The starting design is an antibody Fv whose heavy and light chains find no reliable modelled position on their target, a BsuPI-related putative proteinase inhibitor from Alkaliphilus.

Target sequence: MKLVGGYEKESNGIEINFQLENMLNNSVSLTFPSGQQYEIYIVNDGGEEVYRYSEDRFFTMAMMMKQLEPGERLSWKEVWNYTNKAGQKLTNGQYKVYVELKAMADDPGIVSRSNLQLTLELNI

Starting design: VH: QVQLQESGPGLVKPSQTLSLTCTVSGGSISSGNAFWSWIRQPPGKGLEWIGVIVIDLAKNYSPSLKSRVSISWDTSKNQFSLKLSSVTPADTAVYYCARSRFLNSQLAIDYWGQGTMVTVSS VL: QSALTQPPSVSGTPGQSVTISCAGANNDIGDEWGVSWYQQLPGTAPKLMIYKDSNRPSGIPDRFSGSKSGNTASLTISGLQAEDEADYYCASFTKTFKWVFGTGTKLTVL

Folding the sequences together gives this model.
């Protein structure tokens, strides 16, 4: 099973959609250590981080376990409005969008950390 | 077989920082699903949890120690470490490092280090 | 913060059964999180005896058994032997991402 996704461009930003499907024949248990289920950060071609989902958000330390039956899917979406950390609207450039589930599976031989990560290429 | 071994000074003076290292053999500290903890036991007393990490994912510390404690790791040496600042004689204890993993979907401590005695005294 | 409550001591004679209780102050011992039990022989590190309330790791004798009802877990040692004399701890990893240990029970074999 592997995290997959993409984005849709809109007039004032992008909508990032990502999902995890259990394509195995057995149930998989995921543990989220806190209320932060994912991280998204966006980096320009100069290596500067212009967006981080968790910045200025608060999460509880409320651990959650979620069991995924064969064929079940978890889906998320998040919006970035093309604004850097200084509040400036970005108009042109190449960016990389990094998405990471803040979760672990019970068996790393079935689901590794790299299966829970996704990189998207974005040109504005 | 995973094995854990604590190392560090056995005597620390008050107000100094206690530093301990746990060396892991027989498995990688960065393999998924492993939880790495520090636990201590004052002489003649019970077990006290200090903190837990999941490499690159999460960490938490005991509320009573949170202001003085940090846990770090070095994957190239397959080690994780404890720092406890501003120690007092109340920090005298046997210090254990430990691994937890899911057993039948429940987290349990399946490996303990042998423990190292740390005395805080002038 | 909160410890799981255990009796300070229990005793028995060889061949008898003894039971050690472990009570939580809240839902720290719910079905989802479970309880594990650890034996600490004098001068040694703790050893896992029971996980998820009633399961034994490989190599643990079946005279060690565990159960749970509500917010209370129990470790039962049947056919008590002299080598069972030790301290016993219950523990739970809670929804707030932390270990909570029991207060510990000294078992004396008379």
């Amino acid at each position: 099973m592997k995290l997959v996704g993409g984005y849709e461009k809109e007039s004032n930003g992008i909508e990032i959609n990502f999902q995890l499907e259990n394509m195995l024949n057995n149930s998989v248990s995921l543990t989220f250590p806190s209320g932060q289920q994912y991280e998204i950060y966006i980096v320009n071609d100069g290596g500067e981080e212009v967006y981080r989902y968790s910045e200025d958000r608060f999460f509880t330390m409320a651990m959650m376990m979620k069991q995924l039956e064969p064929g079940e899917r978890l889906s998320w979406k998040e919006v970035w409005n093309y604004t850097n950390k200084a509040g400036q609207k970005l108009t042109n450039g190449q960016y990389k969008v990094y998405v990471e589930l803040k979760a672990m599976a019970d068996d790393p031989g079935i689901v590794s950390r790299s299966n829970l990560q996704l990189t998207l290429e974005l040109n504005i | 077989q995973v094995q854990l071994q604590e190392s560090g000074p056995g005597l620390v003076k008050p107000s100094q920082t206690l530093s301990l290292t746990c060396t892991v053999s027989g498995g990688s500290i960065s393999s998924g699903n492993a939880f790495w903890s520090w636990i201590r036991q004052p002489p003649g007393k019970g077990l006290e949890w200090i903190g837990v990490i999941v490499i690159d994912l999460a960490k938490n510390y005991s509320p009573s120690l949170k202001s003085r404690v940090s846990i770090s790791w070095d994957t190239s040496k397959n080690q994780f470490s404890l720092k406890l600042s501003s120690v007092t004689p109340a920090d005298t204890a046997v210090y254990y490092c430990a691994r937890s993993r899911f057993l039948n979907s429940q987290l349990a401590i399946d490996y303990w280090g042998q423990g190292t005695m740390v005395t805080v005294s002038s | 913060q909160s410890a799981l409550t255990q009796p300070p001591s229990v005793s028995g004679t060889p061949g008898q059964s003894v039971t050690i209780s472990c009570a939580g102050a809240n839902n720290d011992i719910g079905d989802e999180w479970g309880v594990s039990w650890y034996q600490q022989l004098p001068g040694t590190a703790p050893k896992l005896m029971i996980y998820k309330d009633s399961n034994r790791p490989s190599g643990i004798p079946d005279r060690f058994s565990g159960s749970k009802s509500g917010n209370t877990a129990s470790l039962t040692i049947s056919g008590l032997q002299a080598e069972d004399e030790a301290d016993y701890y219950c523990a739970s990893f809670t929804k707030t991402f932390k270990w909570v240990f029991g207060t510990g029970t000294k078992l004396t074999v008379l």

Residues are numbered sequentially along each chain, not by an antibody scheme. All structures and binding effects here are computed estimates, untested by experiment.

## Round 1

Q: Which way does heavy F35M, in CDR-H1, move binding?

A: Predicted binding improves, and the variant becomes the baseline. The Fv now takes a defined position, with heavy Met35 against target Met104. A flexible methionine may fit this nonpolar neighbour better than a rigid ring does.

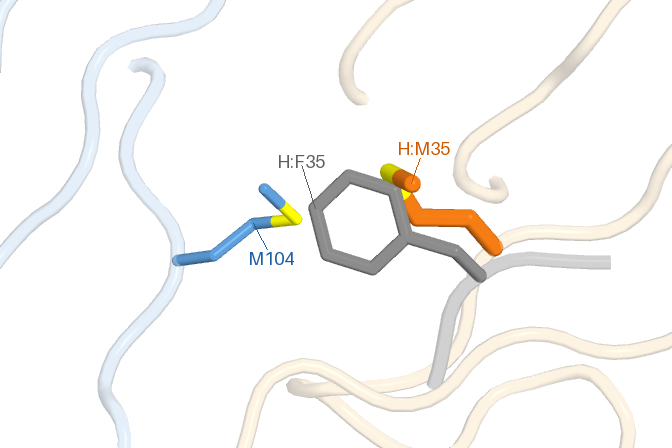
Heavy F35M beside target Met104, with the old side chain gray, the new one orange and the target blue. Dashes in these pictures mark polar contacts in a single prediction; only those that persist from model to model count as bonds in the text.

## Round 2

Q: Is heavy G32K, also in CDR-H1, a favourable mutation?

A: No, it is predicted to be strongly unfavourable, and the baseline stays. Heavy Gly32 grazes target Met104, Ala105 and Arg113, whereas lysine leaves the binding position uncertain. A long, positive side chain may crowd this spot or repel the arginine.

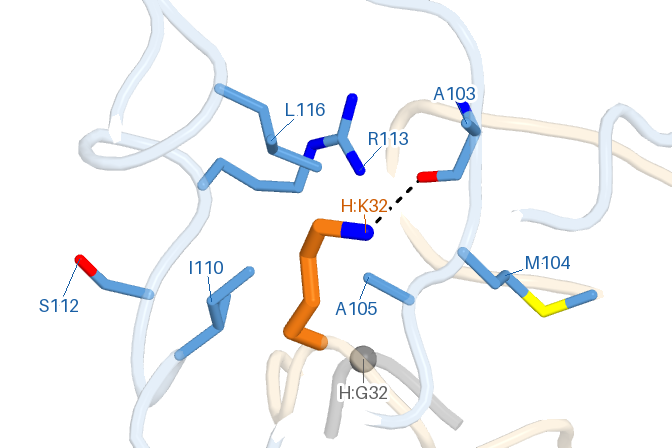
Heavy G32K with target residues including Met104, Ala105 and Arg113.

## Round 3

Q: Does heavy L103S + light F97R compromise binding?

A: Yes, modelled binding weakens, so neither mutation is kept. In the baseline, heavy Leu103 in CDR-H3 brushes target Asp106, and light Phe97 in CDR-L3 rests on target Pro33, Met63 and Met104. The variant cannot be placed reliably. Putting a charge on that nonpolar patch is a plausible cause, but the two mutations' effects cannot be separated.

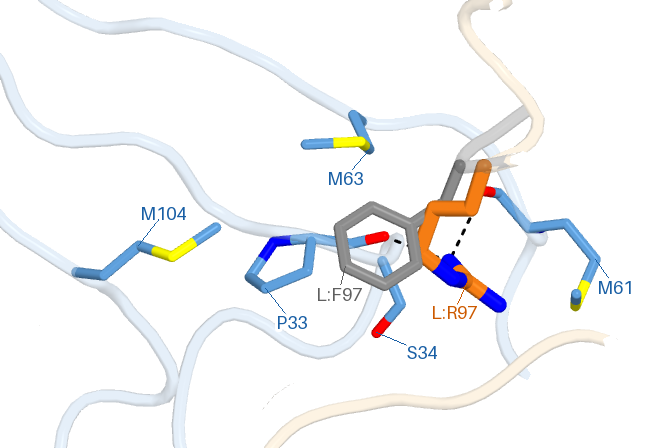
Light F97R with target Pro33, Ser34, Met61, Met63 and Met104.

## Round 4

Q: Which is expected to bind more tightly, light W33F or the baseline?

A: The variant, by a wide margin, and it becomes the baseline. In CDR-L1, light Trp33 contacts target Thr31 and Met63, while phenylalanine lies against Met63 and Met65. The smaller, wholly nonpolar ring probably fits this methionine pair better.

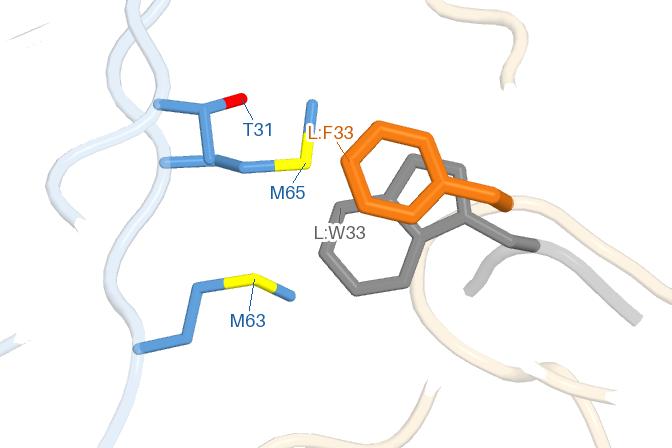
Light W33F with target Thr31, Met63 and Met65.

## Round 5

Q: How does binding respond to heavy V54Y, in CDR-H2?

A: Predicted binding deteriorates sharply, so valine stays. Heavy Val54 sits against target Met104, and with tyrosine no dependable arrangement emerges. The space probably suits a compact hydrophobic group and cannot take a large ring.

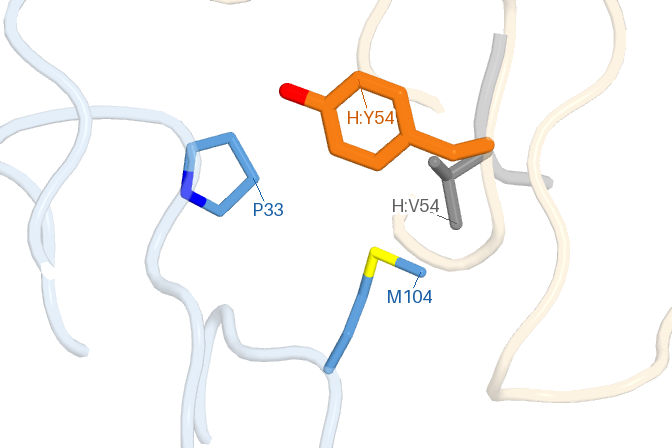
Heavy V54Y laid onto the earlier design's pose, with target Pro33 and Met104.

## Round 6

Q: Is light F93I, in CDR-L3, good for binding?

A: No, the prediction is unfavourable, and the baseline stands. Light Phe93 presses against target Met63, which isoleucine only skims. An aromatic face likely offers methionine more surface than a shorter, branched chain can.

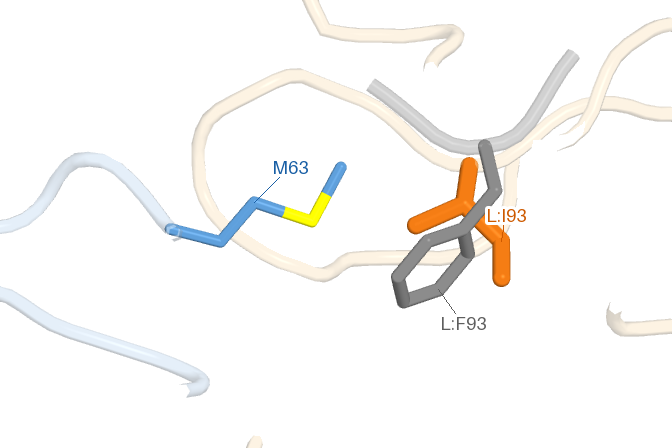
Light F93I beside target Met63.

## Round 7

Q: Does heavy N104Q, in CDR-H3, impair binding?

A: Yes, computed binding is weaker, so asparagine is retained. Both residues hydrogen-bond through their backbone to target Asp106. Glutamine carries the same amide one carbon farther out, and the contacts do not explain the loss.

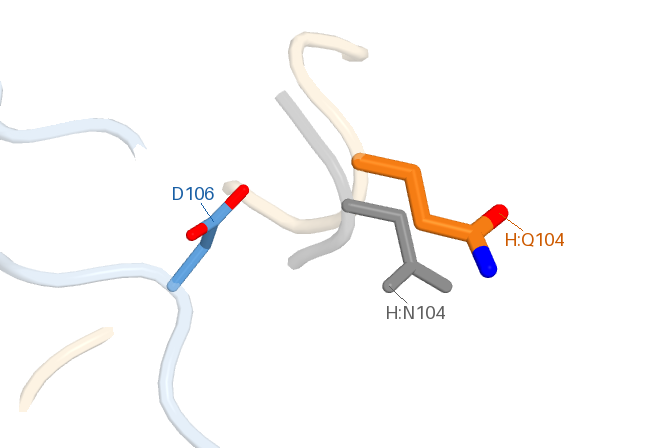
Heavy N104Q beside target Asp106.

## Round 8

Q: Between heavy D56Y + light K95F and the baseline, which is the tighter predicted binder?

A: The baseline, by far, and both mutations are dropped. Heavy Asp56 in CDR-H2 lightly touches target Glu100, Lys102 and Arg113, while light Lys95 in CDR-L3 shares a backbone-to-backbone hydrogen bond with target Met63. The variant has no convincing placement. Either bulky ring might disturb its loop's fit, and neither can be blamed alone.

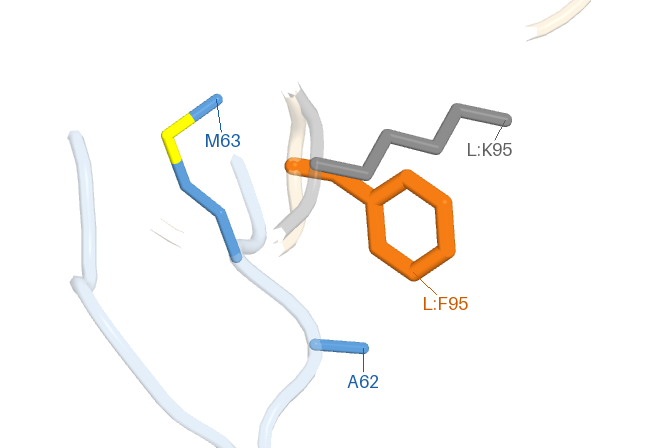
Light K95F laid onto the earlier design's pose, with target Ala62 and Met63.

## Round 9

Q: In which direction does heavy F102L + light T96N shift binding?

A: Modelled binding improves, and both mutations enter the baseline. In CDR-H3, heavy Phe102 contacts target Ser29, Thr31, Met104, Ala105 and Asp106; leucine keeps only Met104 and Asp106. Light residue 96, in CDR-L3, grazes target Met61 before and after.

Elsewhere, the heavy Asp56 backbone gains a hydrogen bond to target Lys102, and heavy Asn60 and light Phe97 settle against target Met61. Heavy Leu57 loses contact with target Arg113, and heavy Ser105 loses its hydrogen bond to target Ser29. The gain may come from this wider resettling, which cannot be credited to either mutation alone.

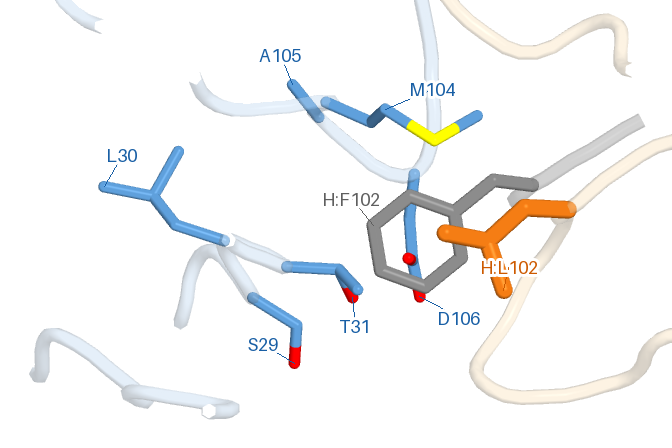
Heavy F102L with target residues including Ser29, Thr31, Met104 and Asp106.

## Round 10

Q: Is heavy S30Y + light F97Y a favourable change?

A: No, predicted binding is far worse, and the baseline holds. Heavy Ser30 in CDR-H1 has no consistent target contact, while light Phe97 lies on target Pro33, Met61 and Met63. With both tyrosines, the Fv's position becomes uncertain. A hydroxyl may be costly to bury in that nonpolar patch, though the heavy mutation could also contribute.

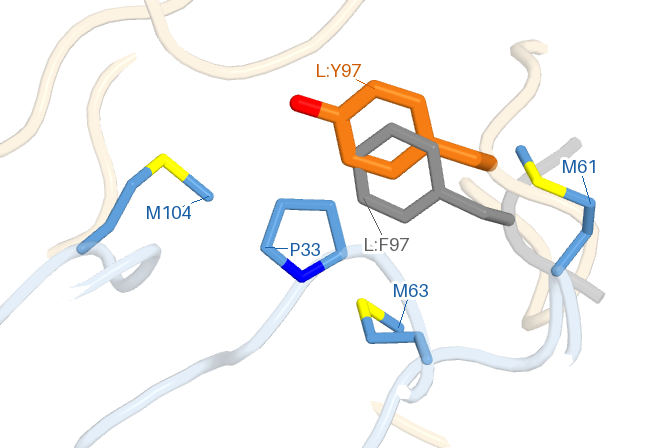
Light F97Y with target Pro33, Met61, Met63 and Met104.

## Round 11

Q: Does heavy N33D, in CDR-H1, compromise binding?

A: Yes, it is predicted to, and it is set aside. Heavy Asn33 rests on target Pro108, whereas aspartate only brushes target Met104 and Ala105. The hydrogen bond from the heavy Asn104 backbone to target Asp106 also disappears. Since the size hardly changes, a new negative charge near that acidic target residue may be responsible.

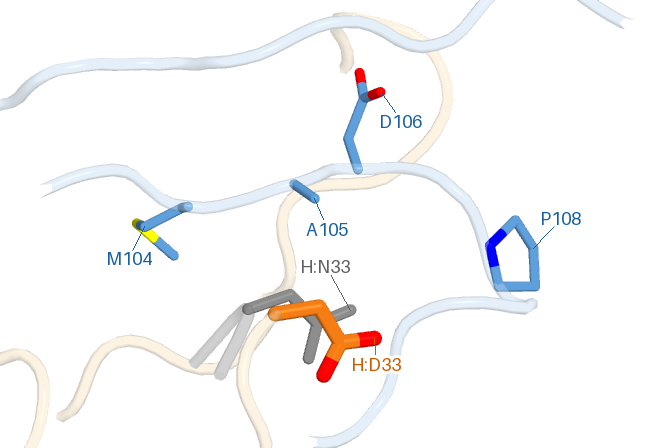
Heavy N33D with target Met104, Ala105, Asp106 and Pro108.

## Round 12

Q: Which has the stronger modelled binding, light F97G or the baseline?

A: The baseline does, so phenylalanine stays. Its ring covers target Pro33, Met61 and Met63, while glycine retains only a glancing contact with Met63. This single mutation suggests that the ring's nonpolar packing matters, consistent with the paired arginine and tyrosine variants.

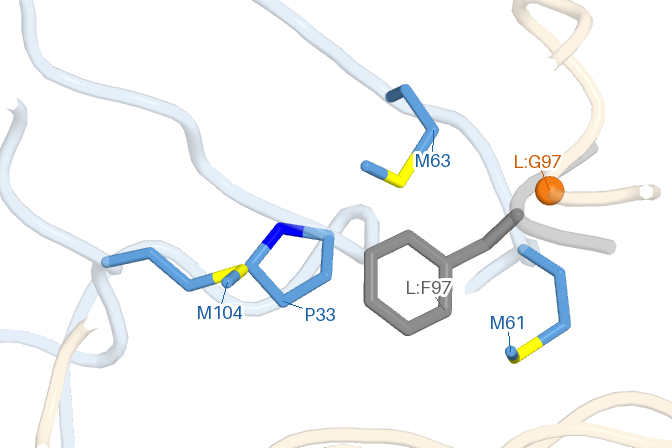
Light F97G with target Pro33, Met61, Met63 and Met104.

## Round 13

Q: What happens to binding with heavy L57V, in CDR-H2?

A: Computed binding improves, making this the baseline. Valine keeps leucine's contacts with target Pro33, Lys102 and Ala103 but trades Met104 for Arg113. Meanwhile, light Phe97 regains target Met104. The shorter side chain may let the neighbouring loops seat more snugly.

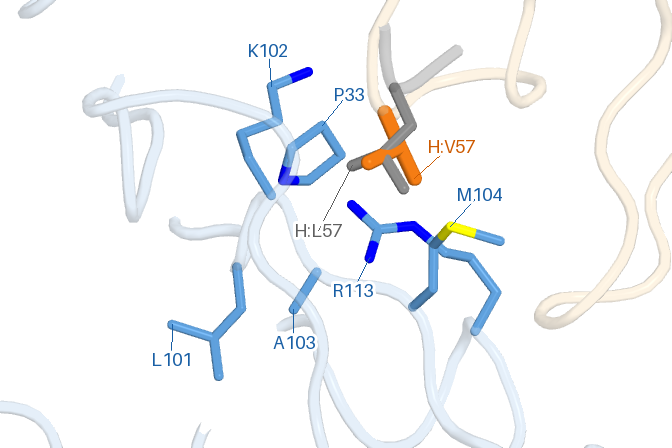
Heavy L57V with target residues including Pro33, Lys102, Ala103, Met104 and Arg113.

## Round 14

Q: Does heavy D56G favour binding?

A: It is predicted to be about neutral, and the baseline keeps aspartate. Glycine makes the same hydrogen bond to target Lys102. That bond uses the binder's backbone, which probably explains why losing the side chain matters little.

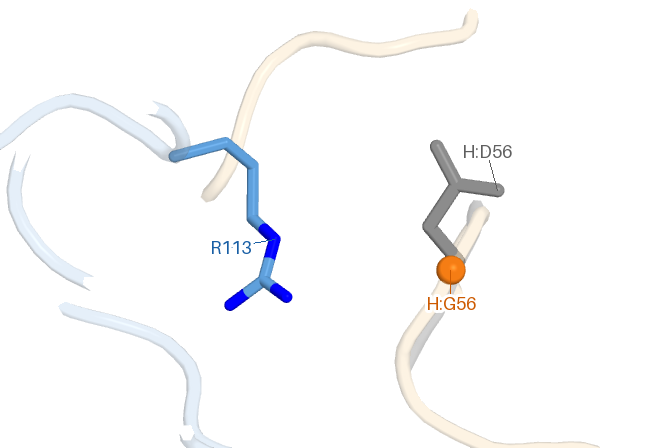
Heavy D56G beside target Arg113.

## Round 15

Q: Does heavy N33Y weaken binding relative to the baseline?

A: Yes, expected binding falls, and asparagine stays. Tyrosine keeps the contact with target Pro108, adds Met104, Ala105, Asp107 and Val111, and hydrogen-bonds to the target backbone at Val111 and Ser112. These richer contacts do not account for the poorer result.

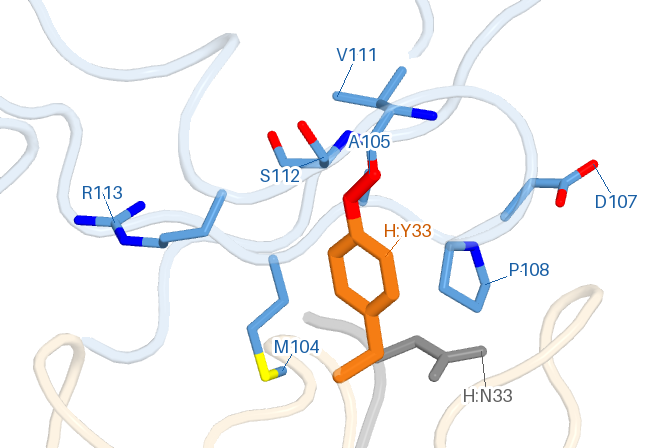
Heavy N33Y with target residues including Met104, Asp107, Pro108, Val111 and Ser112.

## What this target wants

The best design is the baseline from round 13, carrying heavy F35M + L57V + F102L and light W33F + T96N. It is predicted to bind far better than the starting design, with a confidently modelled interface.

Final design: VH: QVQLQESGPGLVKPSQTLSLTCTVSGGSISSGNAMWSWIRQPPGKGLEWIGVIVIDVAKNYSPSLKSRVSISWDTSKNQFSLKLSSVTPADTAVYYCARSRLLNSQLAIDYWGQGTMVTVSS VL: QSALTQPPSVSGTPGQSVTISCAGANNDIGDEFGVSWYQQLPGTAPKLMIYKDSNRPSGIPDRFSGSKSGNTASLTISGLQAEDEADYYCASFTKNFKWVFGTGTKLTVL

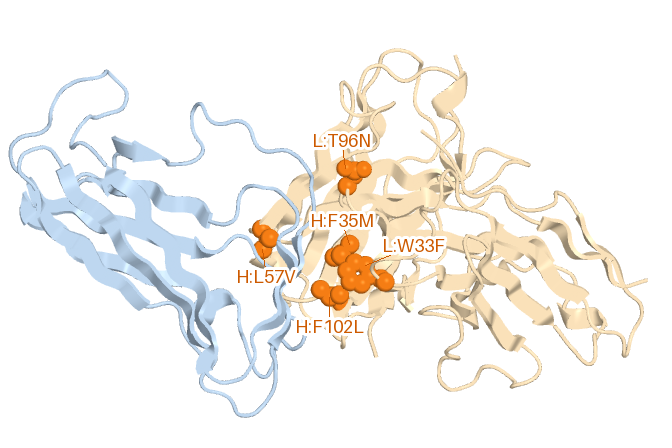
The whole final complex, with the target pale blue, the binder pale orange and side chains that differ from the start as orange spheres.

The predictions favour well-fitted nonpolar side chains over the target's methionines. Heavy Met35, Val54 and Leu102 gather on target Met104, and compact heavy Val57 lies against target Pro33, Lys102, Ala103 and Arg113. Light Phe33, Phe93 and Phe97 surround target Met63. Light Phe33 also reaches target Met65, and light Phe97 spans target Pro33, Met61 and Met104. Broadly, the preference is for aliphatic groups at these heavy positions and plain phenyl rings at the light ones.

The hydrogen bonds rely on backbone atoms. The main chain of heavy Asp56 bonds to target Lys102, and those of heavy Asn104 and Ser105 to target Asp106. Light Lys95 and Asn96 bond to the target backbone at Met63 and Met61, respectively. Glycine serves about as well at heavy 56, but asparagine is preferred over the alternatives tried at heavy 104 and at heavy 33, beside target Pro108.

The predictions argue against lysine at heavy 32, tyrosine at heavy 54, and removing the rings at light 93 or 97. Charge or a hydroxyl at light 97, and aromatics at heavy 56 or light 95, are also suspect, though tested only in pairs. Extra bulk and extra contacts do not by themselves improve predicted binding: several gains come with a smaller side chain that remains hydrophobic.